Side-chain changes in a minibinder against phosphoenolpyruvate guanylyltransferase

The starting design was a 91-residue minibinder that laid its first and fourth helices across a mostly helical face of bacterial phosphoenolpyruvate guanylyltransferase. Every structure and binding effect here was computed, not measured.

Target sequence: MRVIAVPVKSLAGAKRRVAPELTPLERGALTLAMLEDVLDAAQAVTGWETWVISPDEVVLEIAVHRGARSVPEEKPPLASAVRQVERLALERKADALAVLPGDLPLITTEALTAALRTLGPVVLAPSHDEVGTNLLLRRPPRAIPARFGPQSFRRHLDQAEARGLPAAVVDRRELSFDLDLPSDILTLLATGRRGRARQVCLEMDLRERLTAQG

Starting binder: MNEKNQKHLDKIRERADFGRKTYDAGGLFEQFLDIAEALLKAQESGADNQEELKQQLLDKIDEIFDSLADAQAPQTKRDKKLLKWIMRRIF

Binder helix 4 set L82, L83, W85, I86 and I90 against a nonpolar stretch of the target that included L25, A29, L32, V58, V200 and M204. On either side, binder Q75, R78 and R89 reached the target acids E26, D205 and E36, respectively. Helix 1 ran from target P24 to another acidic patch, formed by D56, E57 and E61. Each variant was built on the best design so far, called the parent.

1. The first variant combined R15->M, F18->D and G19->L in helix 1. R15 had touched target L11 and V58 and formed a salt bridge with D56, F18 had rested on target P24, and G19 had no steady partner. Predicted engagement of the target intensified greatly, and this became the parent. M15 made no lasting contact, D18 stayed on P24, L19 grazed target L25, and binder K11 gained target V58. Replacing glycine may have steadied the helix, but the contacts do not explain so large a gain or single out one change.

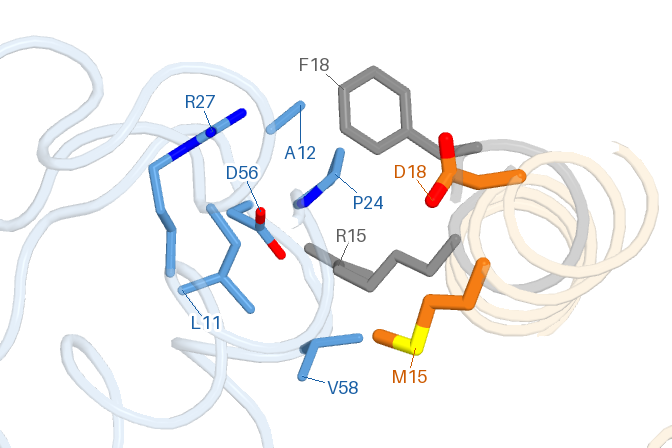
R15->M and F18->D near target L11, P24, D56 and V58, with old side chains gray, new ones orange and target residues blue. Only one of the repeated predictions is pictured each time, with dashes for its possible hydrogen bonds; the text follows the consensus of the predictions, so the two can differ.

2. D18->N and L19->D in helix 1 came with R78->E in helix 4. D18 and L19 had sat by target P24 and L25, while R78 had paired with target E26 and D205 and leaned on M204 and R209. As far as binding goes, the set was predicted to be highly detrimental and was dropped. The binder could not be placed reliably. A glutamate facing two acids would plausibly be repelled, though an aspartate beside nonpolar L25 could also have hurt.

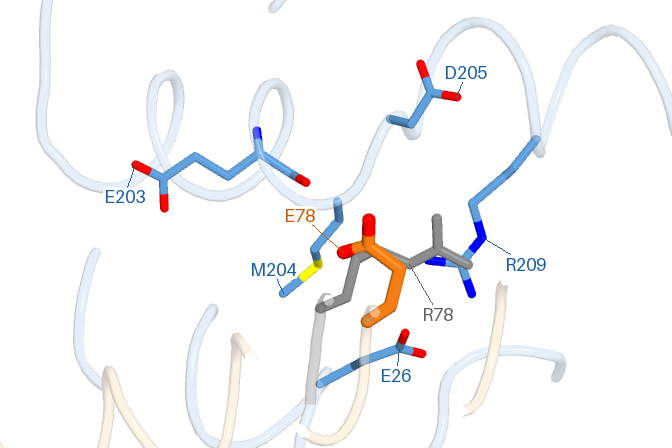
R78->E with target E26, M204, D205 and R209.

3. K4->Y in helix 1 was paired with I86->M in helix 4. K4 had touched target E57 and made a salt bridge to E61, and I86 had contacted target L25 and A29. Against the target, this variant was predicted to perform better than the parent and replaced it. Y4 kept E57 and hydrogen-bonded to E61, while M86 lay over target G28 and A29. Flexible methionine may suit the surface over those small residues, but neither change was tried alone.

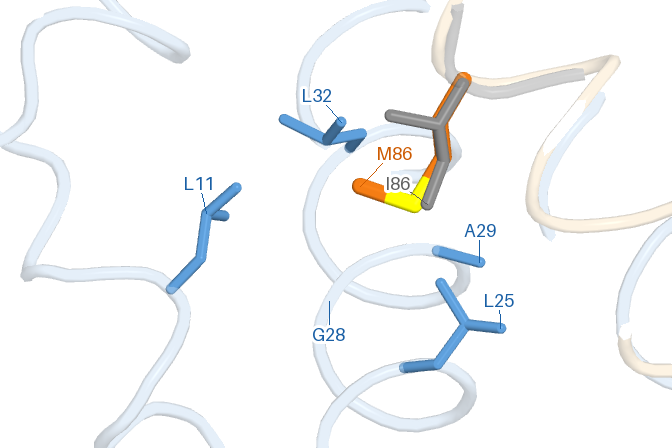
I86->M with target L25, G28, A29 and L32.

4. R78->Y replaced the arginine that, in the new parent, touched target M204 and paired with D205 near the positive R209. Put simply, the binder was expected to stick far less tightly, so R78 stayed. No dependable binding arrangement emerged. Tyrosine offers nonpolar surface but no positive charge, which suggests that the salt bridge mattered, although the ring may also have fitted poorly.

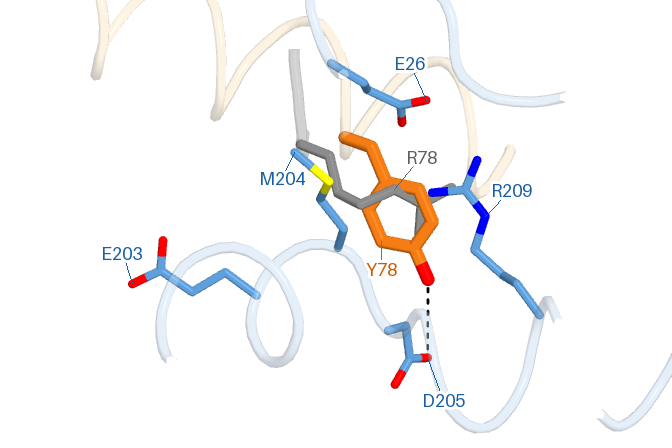
R78->Y with target E26, M204, D205 and R209.

5. L82->M altered a helix 4 leucine nestled among target L25, E26 and M204. As a result, predicted affinity was lost, and the parent stood. M82 kept L25 and M204 but traded E26 for target A29, and binder D79 gained a hydrogen bond to target T23. Those contacts do not clearly explain the loss; branched leucine may simply have filled the space better.

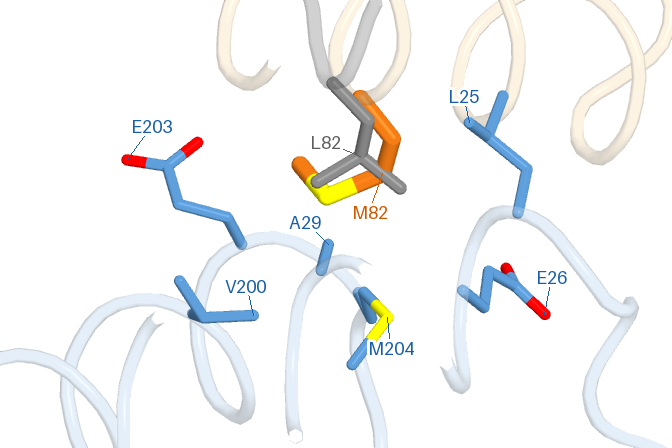
L82->M with target L25, E26, A29 and M204.

6. H8->E and R78->E put an acid on each contacting helix. H8 had lain against target V58 and E61, and R78 against target M204 and D205. Modelled engagement waned sharply, and the pair was discarded. The binder's position became uncertain. Both glutamates would have faced target acids, so repulsion is a reasonable guess, with each one's share unknown.

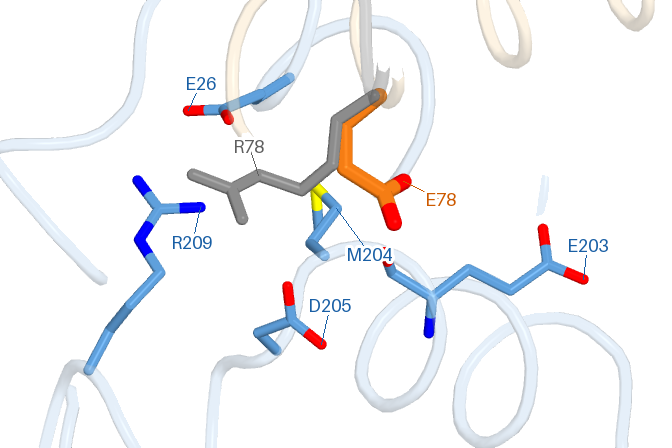
R78->E laid onto the parent's pose, near target E26, D205 and R209.

7. K7->E in helix 1 accompanied Q75->H in helix 4. K7 had touched target E57, and Q75 had hydrogen-bonded to target E26. For predicted binding, the pair was strongly detrimental and was not kept. The binder shifted, leaving E7 just brushing target S10 and A12 and H75 without a steady partner. M15 gained target L25, but binder H8, K11 and D79 lost target E61, D56 and L25, respectively. Charge reversal beside E57 and the missing hydrogen bond could both have contributed.

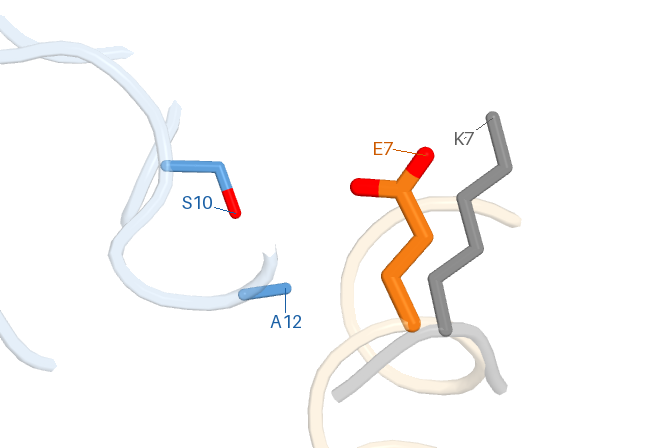
K7->E near target S10 and A12, with the old binder laid onto the new pose.

8. F91->H changed the binder's terminal loop residue, which had only skimmed target H65. The variant performed far worse than the parent in the prediction, so F91 remained. There was no trustworthy model of the complex, and such a light contact does not account for the drop. The phenylalanine might have supported the binder's own fold.

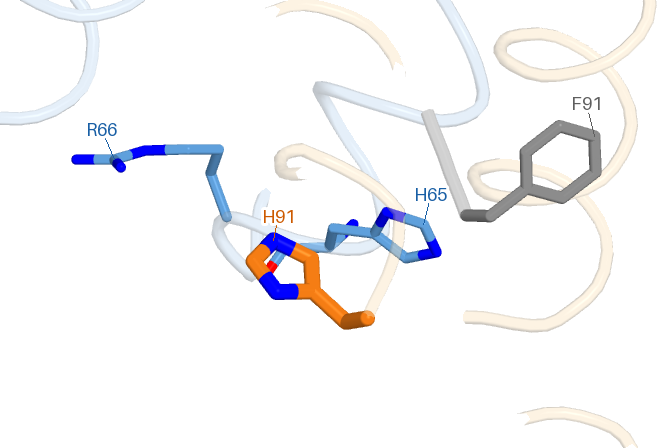
F91->H laid onto the parent's pose, near target H65 and R66.

9. I12->F in helix 1 came with L83->K in helix 4. I12 had no regular target contact, whereas L83 had rested against target L25. In short, this binder was predicted to stick much less tightly and was set aside. Its placement was unresolved. Lysine would be a poor partner for L25, and a bulky phenylalanine might have disturbed the binder's own packing.

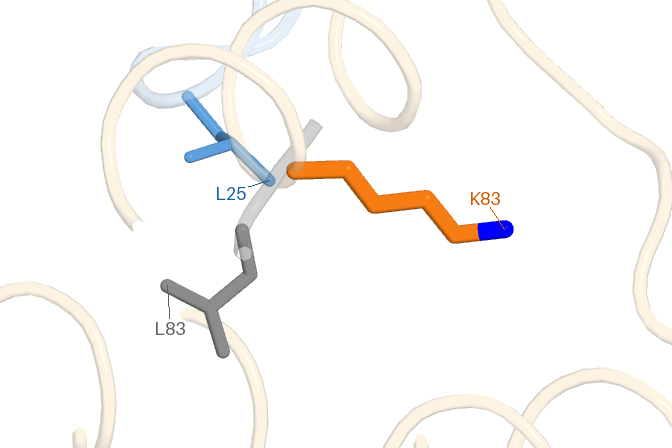
L83->K laid onto the parent's pose, beside target L25.

10. Y4->Q replaced the helix 1 tyrosine that touched target E57 and hydrogen-bonded to E61. Computed affinity was essentially neither gained nor lost, and the parent kept Y4. Q4 still touched E57 but lacked the hydrogen bond, so neither that bond nor the ring seemed essential.

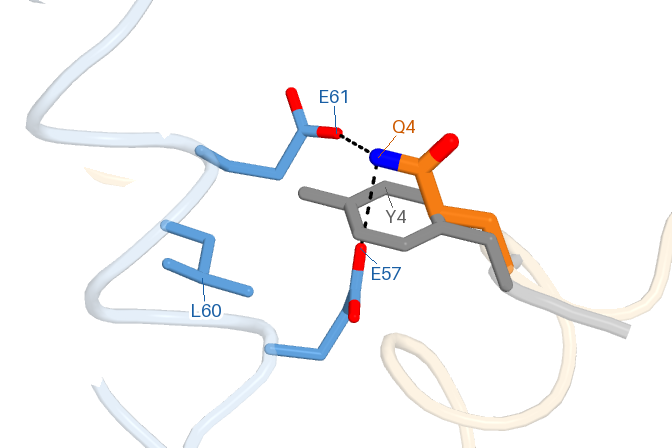
Y4->Q with target E57, L60 and E61.

11. W85->F and M86->L changed neighbors in helix 4. W85 had spanned target A29, L32, A33 and V200, and M86 had covered target G28 and A29. Predicted engagement waned greatly, and neither was carried forward. F85 reached only A29 and L32, while L86 moved to target L25 and L32. The smaller ring probably left part of the patch uncovered, though the branched leucine may also have fitted less well.

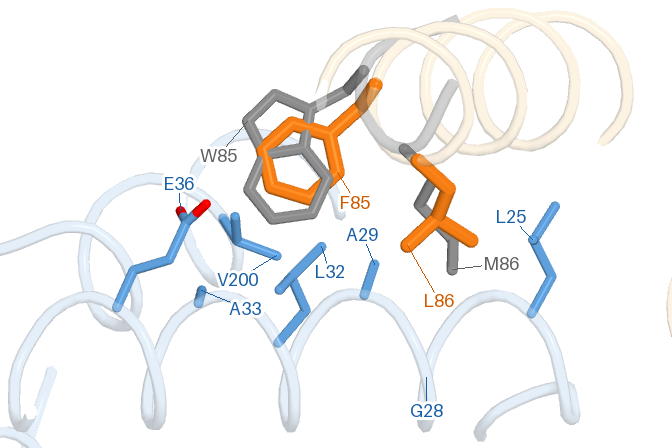
W85->F and M86->L with target L25, G28, A29, L32, A33 and V200.

12. Q75->Y swapped out the helix 4 glutamine that hydrogen-bonded to target E26. As far as modelled binding goes, this was very detrimental, and Q75 was retained. The variant found no well-defined position on the target. Tyrosine can also donate a hydrogen bond, so the trouble was more likely its bulk and geometry.

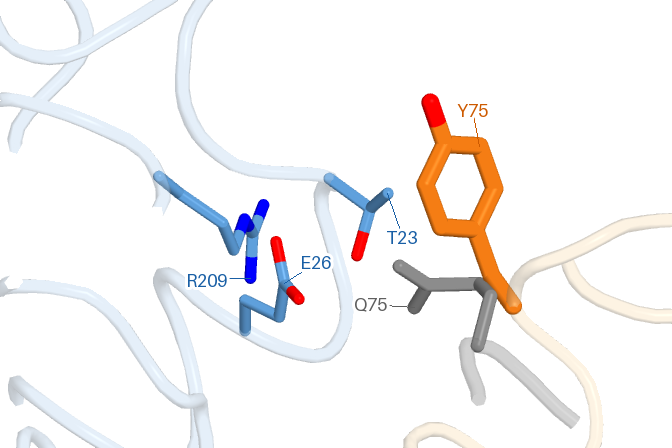
Q75->Y with target T23, E26 and R209.

13. Y4->E and K11->N in helix 1 were combined with I90->F in helix 4. Y4 had contacted target E57 and E61, K11 target D56 and V58, and I90 target V58. This variant was predicted to perform far worse than the parent, which stayed. E4 now touched target P55, N11 target A12, and F90 target L32 and V58. Binder K81 gained a salt bridge to target E203, but binder K7, Q75 and D79 lost target E57, E26 and L25, respectively. A more negative helix 1 may have been pushed off the acidic patch, though F90 could share the blame.

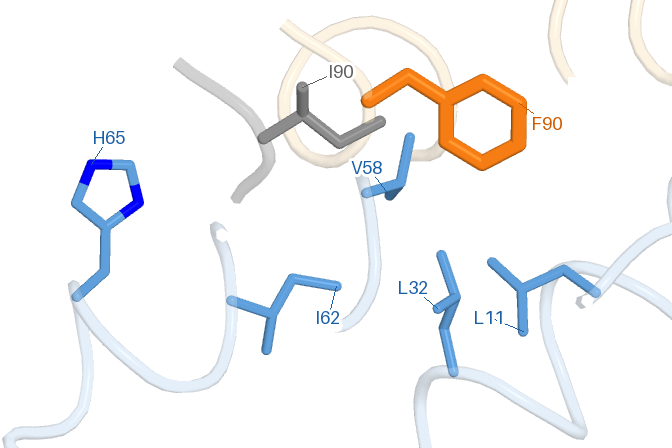
I90->F with target L32, V58, I62 and H65.

14. K11->R, I12->T and R78->P came together. K11 had met target D56 and V58, I12 had no consistent partner, and R78 had held target M204 and D205. Put simply, the expected grip was far looser, and the set was rejected. No reliable complex was obtained. Proline removed the charge facing D205 and probably distorted helix 4, but the helix 1 changes cannot be judged separately.

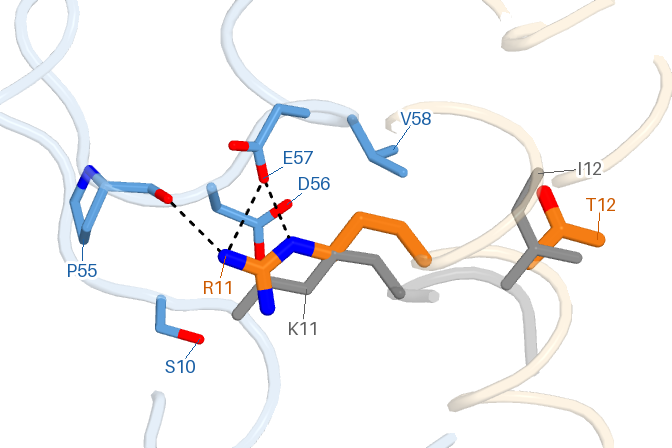
K11->R and I12->T with target S10, D56, E57 and V58.

15. I12->L in helix 1 joined W85->R and I90->M in helix 4. I12 had lacked a steady contact, W85 had covered target A29, L32, A33 and V200, and I90 had touched target V58. As a result of these changes, predicted affinity fell, and the parent remained. L12 still had no partner, and M90 added target I62. R85 kept only V200 from the tryptophan's patch and formed a salt bridge with target E203. Binder L82 gained target A29, while R89 lost its backbone hydrogen bond to target H65. The new contacts apparently did not repay the lost aromatic packing.

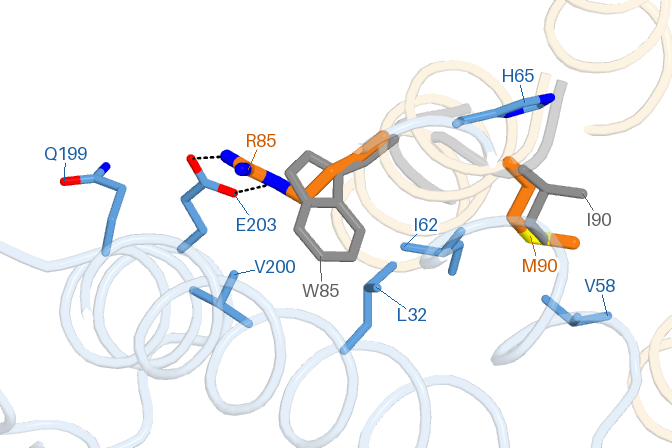
W85->R and I90->M with target L32, V58, I62, V200 and E203.

16. R89->L replaced a helix 4 arginine that formed a salt bridge with target E36 and a backbone hydrogen bond with H65, close to the target's positive R196. Predicted engagement persisted about unchanged, so R89 stayed. L89 lay against target L32, E36 and I62, and binder I90 took over the bond to H65. Nonpolar contact and relief from R196 may have offset the lost salt bridge.

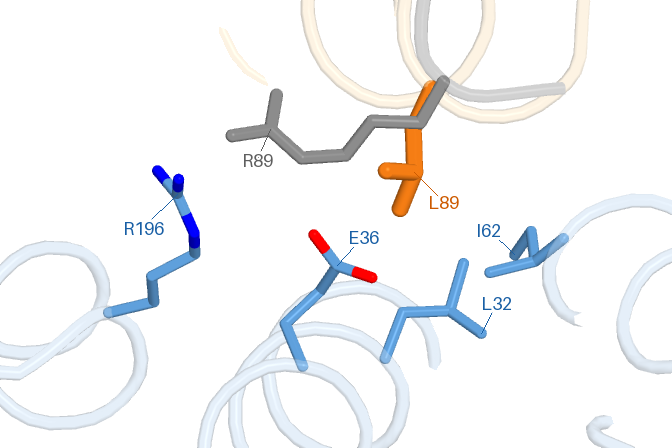
R89->L with target L32, E36, I62 and R196.

17. H8->L changed the helix 1 histidine lying against target V58 and E61. For binding, the change was predicted to be beneficial, and it was kept. L8 held both contacts and added target E57. The backbone hydrogen bond to target H65 passed from binder R89 to I90, and D79 lost target L25. Leucine likely made a better match for the valine and the carbon stems of the two glutamates.

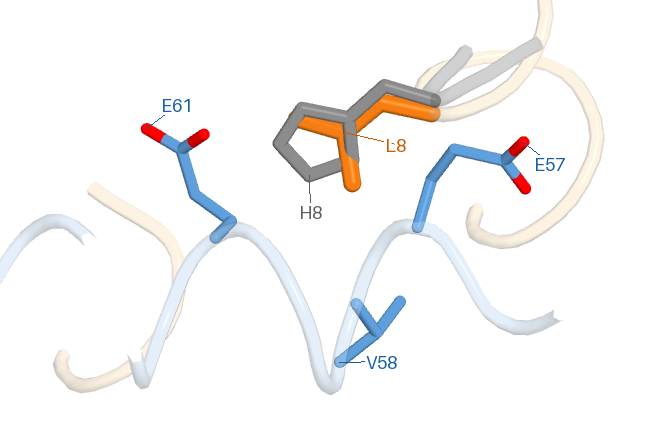
H8->L with target E57, V58 and E61.

Variant 17 was the best overall. It carried K4->Y, H8->L, R15->M, F18->D, G19->L and I86->M, had a confidently modelled interface, and was predicted to bind far better than the start.

Final binder: MNEYNQKLLDKIREMADDLRKTYDAGGLFEQFLDIAEALLKAQESGADNQEELKQQLLDKIDEIFDSLADAQAPQTKRDKKLLKWMMRRIF

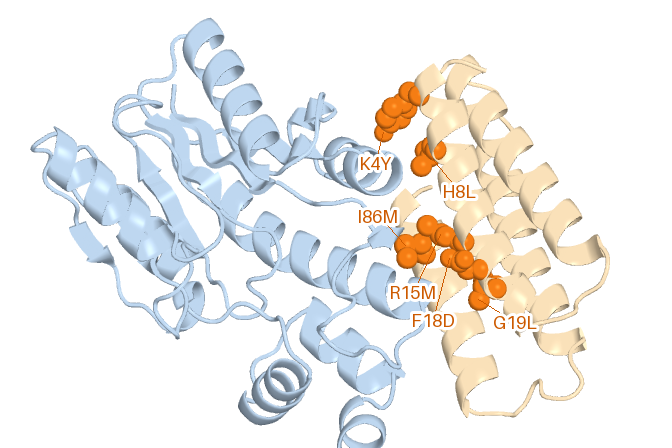
The final complex, with the target pale blue, the binder pale orange and side chains that differ from the start as orange spheres.

For this target, the predictions favor a closely fitted nonpolar center on binder helix 4: leucine at 82 against target L25 and M204, tryptophan at 85 spanning target A29, L32, A33 and V200, and methionine at 86 alongside. The evidence for 85 and 86 came only from combined changes. At the edge, they favor glutamine at 75 for target E26, arginine at 78 for target E26 and D205, and, for unclear reasons, phenylalanine at 91.

On helix 1, they favor leucine at 8 over target V58, the M15, D18 and L19 set as a group, and probably lysines at 7 and 11 beside the acidic patch. Binder position 4 accepted tyrosine or glutamine, and 89 accepted arginine or leucine. The predictions argue against acids facing the target's acids, rings at 75 or 78, and charged residues in the nonpolar center.